# Single-residue variants of a nanobody designed against a DUF4174 domain-containing protein

Target, a DUF4174 domain-containing protein from Rhodobacterales: MATYLISFRVANDRTYADRYASLVDTIKSEAENSTTWDETTSLIIIKSSKSTQTLATAIYLGSSVASSDTILVVNASNGTYATRGEVKYPSTLANLFDGNTLARSLFG

Starting nanobody, numbered sequentially along the chain: EVQLVESGGGLVQPGRSLTLSCAASGFTLRNNDGGWYRQAPGKQRELVAAIEGDSIDYADSVKGRFTISRDNAKNSIYLQMNSLRPEDTALYYCAAKRLRTGKSYWGQGTQVTVSS

Structure prediction before any mutation:
Amino acid sequence: MATYLISFRVANDRTYADRYASLVDTIKSEAENSTTWDETTSLIIIKSSKSTQTLATAIYLGSSVASSDTILVVNASNGTYATRGEVKYPSTLANLFDGNTLARSLFG
Amino acid sequence: EVQLVESGGGLVQPGRSLTLSCAASGFTLRNNDGGWYRQAPGKQRELVAAIEGDSIDYADSVKGRFTISRDNAKNSIYLQMNSLRPEDTALYYCAAKRLRTGKSYWGQGTQVTVSS
């Protein structure tokens, strides 16, 4: 059981609102005891027993987020992270986590 | 227009194996993401296994027992389920995701029942 910080950016295009709603609903469905913290924009905090990589996969595949969107999943309990979608500076992100990366490359 | 059709479910005894198949039409799996979900009665649907490009991920409860694979020539994904347990009893759904749009597609599901 770990505490996760899930940060996201949904690209502003014709289907933004639907993808945003789908992403938020998917994150909430992963939350232990349906408990979330979401008082800031585009950040949701939950607990989950999934690993960092598996949680990122579940949120990405289970929602309507597209390759142009960005998801960052940070395991606050062990300092690992995972990403999905567009990440422009993956090496910078990895360096800020001192090499505790589980990041996936952008798919092309 | 897009269809995902699951097959291969059934009733089996604990410890046995099944292979699930998901055939896609109107949608090319090779350039997109796909996976398997399952839902037991009274429970939320949960991720079982996923293929994202060349990366594969499994739920912890199935690691070492289940194997996901993709056959691009047949436009299909498979789930080989070994060492089946009663807690694997569920309706198994194939899922696919179009990368550019994020659009998700779901099959109707195939029932797997593991019982003595």

All structures and effects described here are computational predictions, not measurements, and real binding may differ.

## 1. K97V

Binder K97, in CDR3, hydrogen-bonds to the backbone of target Y60, S63 and V65 and lies against Y60, L61 and V65. Against the starting design, which is the first reference, K97V is predicted to leave a far poorer binder. The candidate cannot be placed reliably on the target, probably because valine lacks both lysine's reach and its hydrogen-bonding amine.

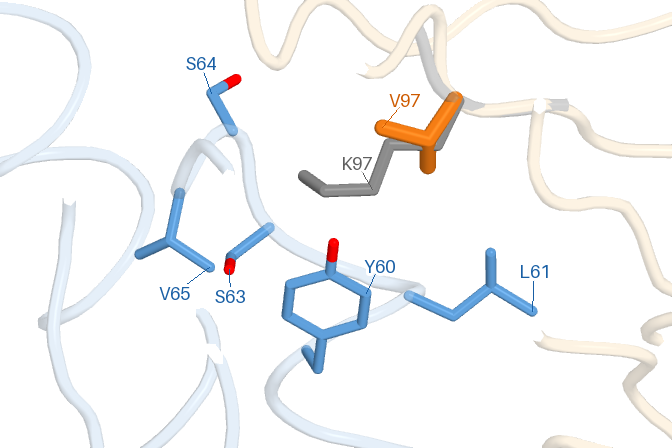
K97V laid onto the reference pose, with the old side chain gray, the new one orange and target Y60, L61, S63, S64 and V65 blue. Throughout, dashed lines are the polar contacts of just the one model drawn; a bond that most other predictions lack is treated as absent in the text.

## 2. S104V

Binder S104, also in CDR3, hydrogen-bonds to the backbone of target S63. For the S104V variant, the predicted strength of binding grows greatly, and it becomes the reference. Valine gives up that bond and only grazes target L61 and S63, so contacts hardly explain the gain. Its preference for extended backbone may steady the end of CDR3.

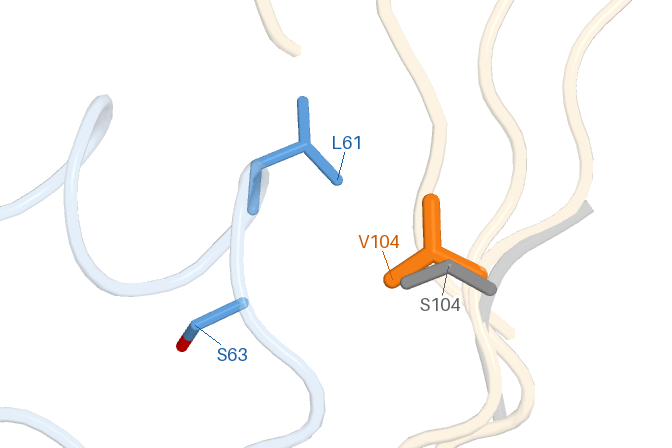
S104V beside target L61 and S63.

## 3. L29F

Binder L29, in CDR1, has no lasting contact with the target. The computed verdict on L29F is an improved binder, and the change is carried forward. Phenylalanine makes no lasting contact either, so the benefit is presumably indirect, perhaps through firmer packing beneath CDR1.

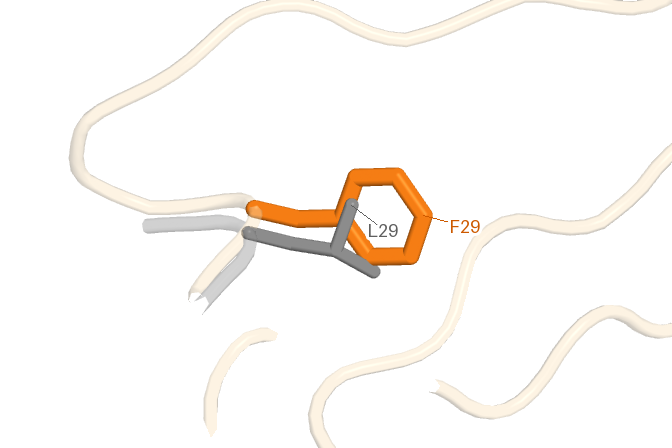
L29F, with no target residue near enough to be drawn.

## 4. D33M

Binder D33, in CDR1, hydrogen-bonds to target Y60 and rests against it. Relative to the reference, D33M is predicted to make a better binder, and it is retained. Methionine lies against both target Y60 and L61. Binder L99 gains contact with target Y60 and binder D57 a salt bridge to target R84, while binder E52 loses both interactions. A flexible nonpolar side chain plausibly suits this hydrophobic helix surface better than a carboxylate does.

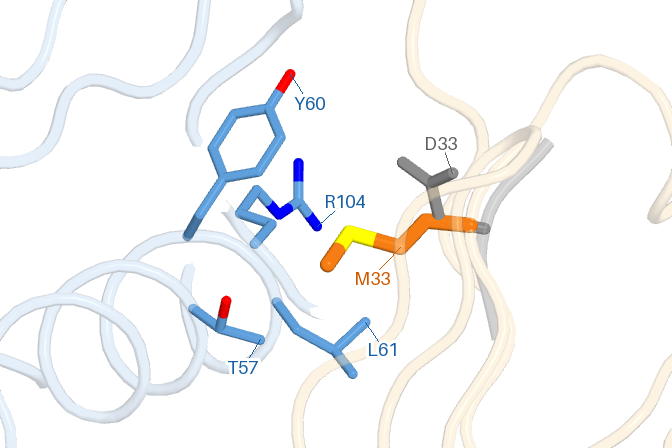
D33M with target T57, Y60, L61 and R104.

## 5. I56T

Binder I56, in CDR2, rests against target F107. For the I56T variant, the modelled strength of binding persists, and the reference keeps isoleucine. The smaller, more polar threonine only brushes F107, suggesting that close packing here contributes little.

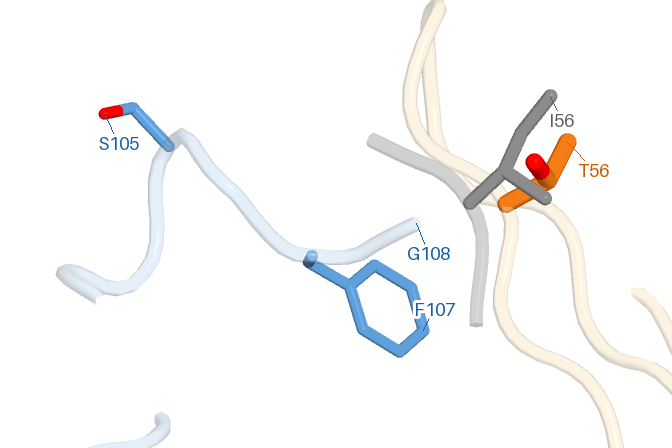
I56T near target S105, F107 and G108.

## 6. S55R

Binder S55, in CDR2, lightly contacts target S105 and L106. The predicted verdict on S55R is an equivalent binder, so the reference stands. Arginine lies against target R84, bringing two positive charges together. Added packing may offset the repulsion, or solvent may screen it.

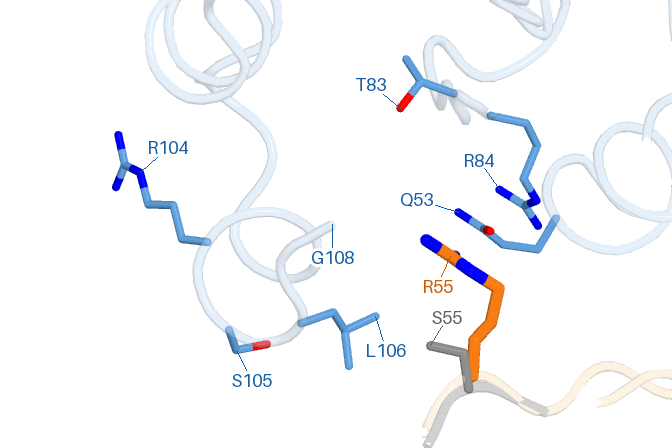
S55R with target residues including R84, S105 and L106.

## 7. A95D

Binder A95, at the base of CDR3, just reaches target L61. Against the reference, A95D is expected to leave a poorer binder and is not retained. Aspartate contacts L61 more fully, but placing a charge against leucine probably costs hydration without supplying a polar partner.

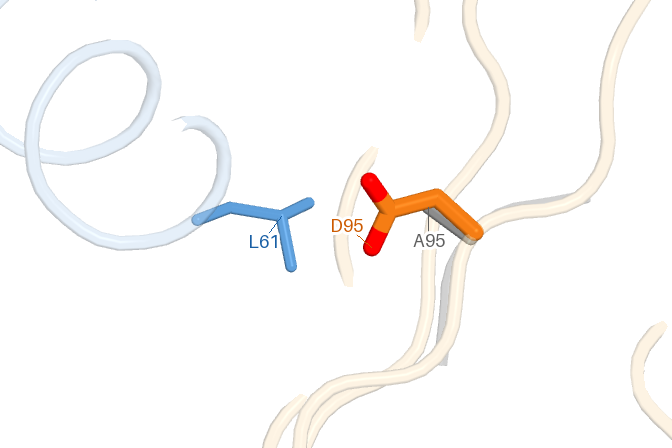
A95D beside target L61.

## 8. G35F

Binder G35, in CDR1, makes marginal contact with target L61. For the G35F variant, the predicted strength of binding shrinks sharply, and glycine stays. No dependable bound arrangement emerges. The ring likely occupies space that L61 needs on the nanobody surface.

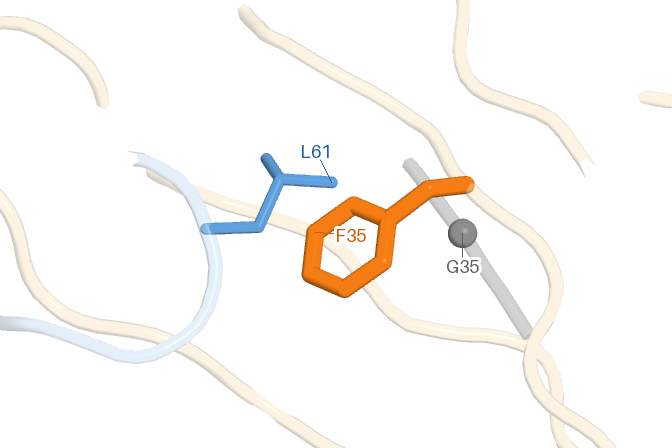
G35F with target L61.

## 9. G102V

Binder G102, in CDR3, skims the target loop from S63 to A66. The computed verdict on G102V is a severely impaired binder, and the reference is unchanged. The candidate's position on the target is uncertain. A branched side chain may crowd the target loop or disfavor a CDR3 turn that glycine permits.

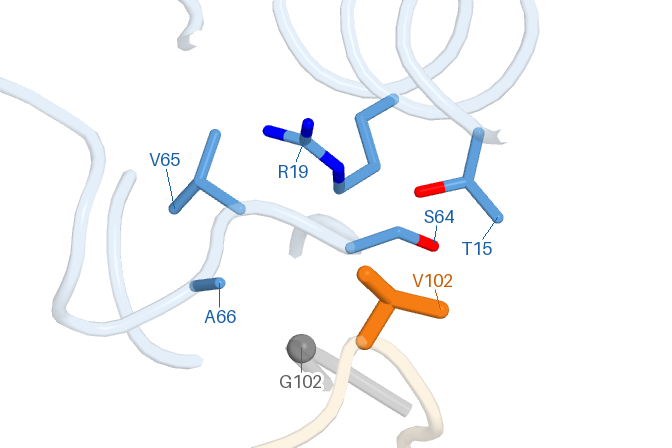
G102V near target R19, S64, V65 and A66.

## 10. G34P

Binder G34, in CDR1, grazes target L61. G34P is predicted to leave the binder on a par with the reference and is not adopted. Proline has no persistent target contact, but binder E52 regains packing against target Y60, and binder D60 hydrogen-bonds to the backbone of target S51. The added rigidity appears tolerated without net benefit.

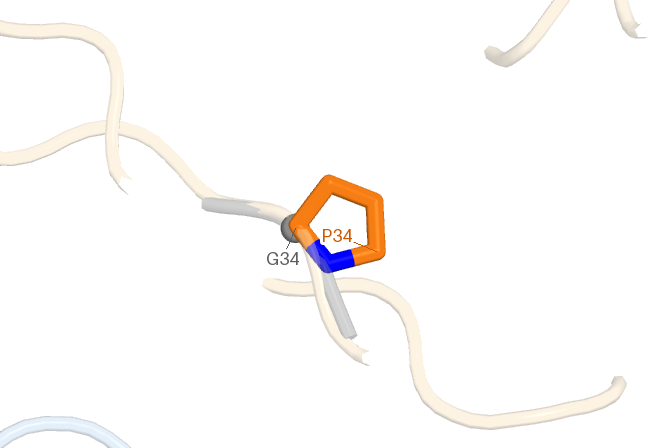
G34P, with no target residue close enough to appear.

## 11. G35H

This candidate puts histidine at binder G35, which lies just within reach of target L61. The modelled strength of binding falls steeply, and the change is dropped. As with phenylalanine, no reliable complex is obtained. Polar and nonpolar rings fare alike, pointing to bulk as the likely cause.

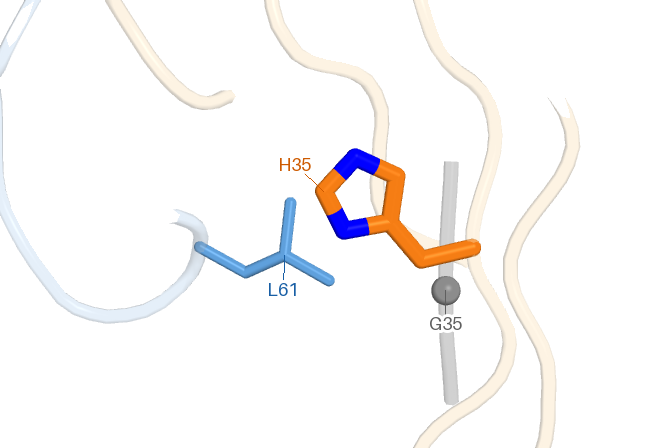
G35H with target L61.

## 12. S55D

Aspartate replaces binder S55, which brushes target S105 and L106. The predicted verdict is an equivalent binder, and serine remains. Aspartate contacts target R104 and forms a salt bridge with it. Such a pair may add little at an interface edge, where water competes for both charges.

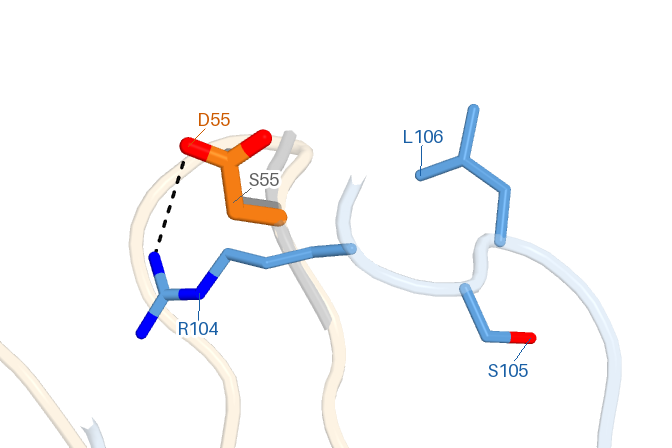
S55D near target R104, S105 and L106.

## 13. E52Q

In the reference, binder E52 of CDR2 has only slight contact with target Y60. E52Q is expected to leave binding essentially unchanged and is not carried forward. Glutamine settles against target F107, while binder D57 loses its salt bridge to target R84. The negative charge at binder position 52 seems dispensable.

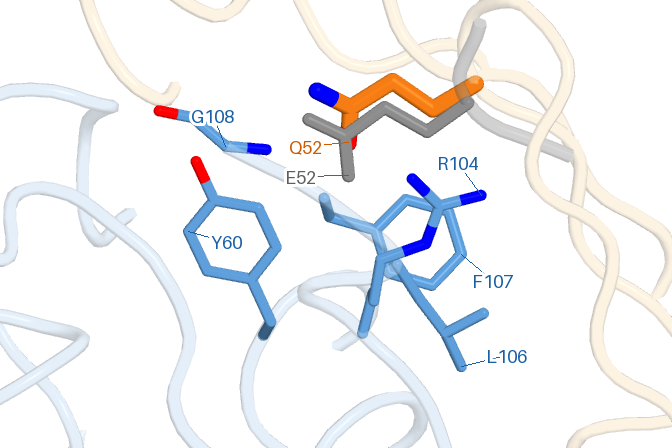
E52Q with target residues including Y60, R104 and F107.

## 14. I56L

Leucine replaces its isomer at binder I56, which leans on target F107. The computed strength of binding holds, and the reference stands. The new residue preserves that contact and adds a main-chain hydrogen bond with the backbone of target S105. Together with I56T, this suggests that exact side-chain shape matters little here.

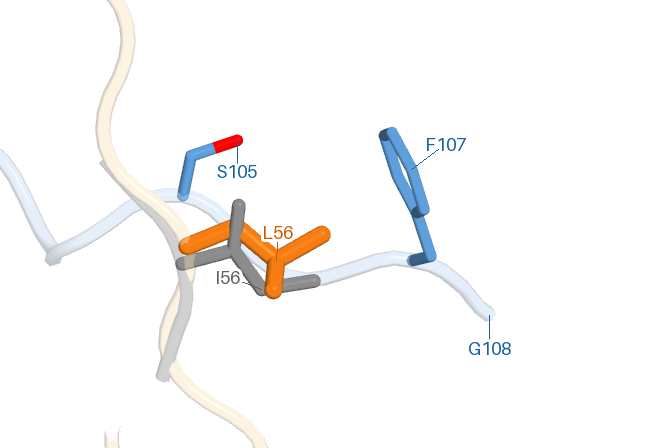
I56L near target S105, F107 and G108.

## 15. S55Y

Binder S55, in glancing contact with target S105 and L106, becomes tyrosine. The modelled verdict is an equivalent binder, and the change is not kept. Tyrosine hydrogen-bonds to target T57 and R84, but binder D57 loses its salt bridge to target R84, and the binder Y58 backbone loses its bond to target T54. These exchanges may cancel, though three neutral substitutions also suggest a permissive position.

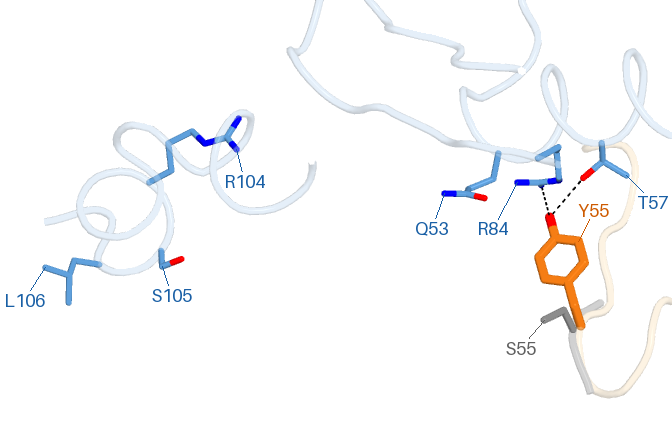
S55Y with target residues including T57, R84, S105 and L106.

## 16. G102Y

Tyrosine replaces binder G102, which lightly touches target S63 through A66. Against the reference, G102Y is predicted to leave a much poorer binder and is set aside. The ring contacts target R19, S64 and A66, and binder Y37 and D57 gain hydrogen bonds to the target A58 backbone and Q53, respectively. However, binder K97 and L99 lose their packing against target Y60, and L99 loses its backbone pairing with target S67. The bulk probably pushes CDR3 away from contacts worth more than those gained.

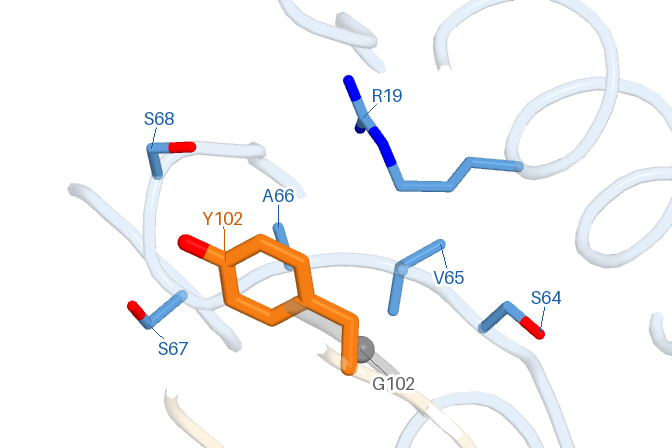
G102Y near target R19 and S64 through S68.

## 17. K97M

In the reference, binder K97 bonds to the backbone of target Y60, S63 and V65 and lies along Y60 and L61. For the K97M variant, the expected strength of binding shrinks greatly, and lysine stays. No trustworthy bound position is found. Methionine approximates lysine's hydrocarbon stem but has no amine, implying that packing cannot replace the hydrogen bonds.

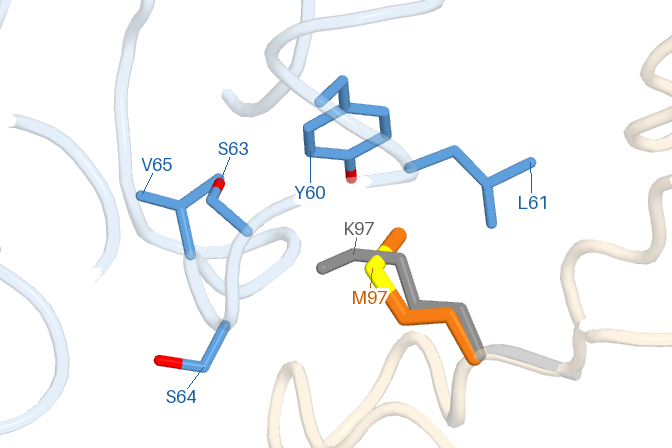
K97M laid onto the reference pose, with target Y60, L61, S63, S64 and V65.

## 18. K97E

Glutamate reverses the charge of binder K97, the hydrogen-bond donor to the backbone of target Y60, S63 and V65. The predicted verdict is a strongly impaired binder, and the reference is retained. The complex is poorly defined. A carboxylate cannot donate these bonds and probably repels the carbonyl oxygens that accept them.

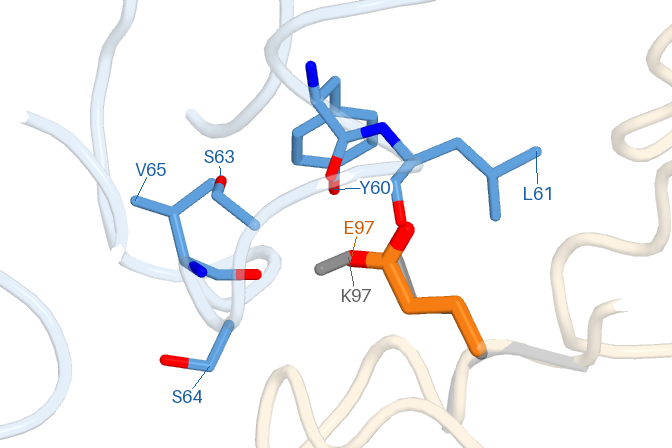
K97E laid onto the reference pose, with target Y60, L61, S63, S64 and V65.

## 19. G102A

Alanine adds one methyl group to binder G102, which skirts target S63 through A66. G102A is predicted to leave a far poorer binder than the reference and is not adopted. Alanine contacts target S64 and A66, and binder Y37 gains a bond to the target A58 backbone. Binder K97 loses its packing against target Y60, and the binder L99 backbone loses its hydrogen bonds to target S67. Alongside valine and tyrosine, this suggests that the position needs glycine's small size, its backbone freedom, or both.

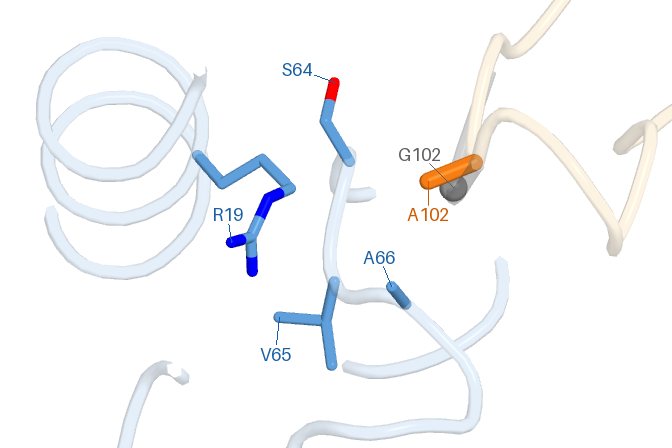
G102A near target R19, S64, V65 and A66.

## Final design and target preferences

The highest-ranked design combines L29F, D33M and S104V. It has a confidently modelled interface and is predicted to bind far better than the start.

Final sequence: EVQLVESGGGLVQPGRSLTLSCAASGFTFRNNMGGWYRQAPGKQRELVAAIEGDSIDYADSVKGRFTISRDNAKNSIYLQMNSLRPEDTALYYCAAKRLRTGKVYWGQGTQVTVSS

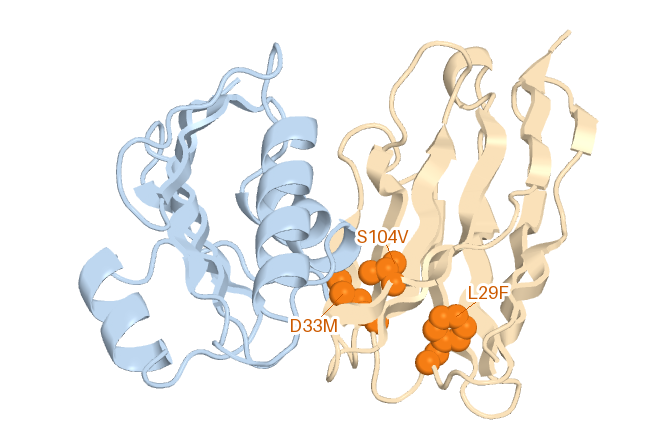
The whole final complex, with the target pale blue, the binder pale orange and the side chains of binder F29, M33 and V104 as orange spheres.

The predictions favor a binder that covers target Y60 and L61 with nonpolar groups and hydrogen-bonds to the loop that follows. Binder K97 does both, and valine, methionine and glutamate cannot stand in for it. Binder M33, Y37 and L99 surround this patch, with Y37 bonding to the target G62 backbone and the L99 backbone pairing with target S67. Binder L47, D57 and Y58 extend the contact along the helix, although, like Y37 and L99, they are not varied here. Binder F29 and V104 are favored despite little or no direct contact.

The predictions also favor glycine at binder positions 35 and 102, and alanine over aspartate at 95. They weigh against bulky rings or negative charge at the binder positions 35 and 95, respectively, which face target L61, and against even a methyl group at binder position 102. Binder positions 34, 52, 55 and 56 tolerate the changes examined, but new contacts there bring no predicted gain in binding.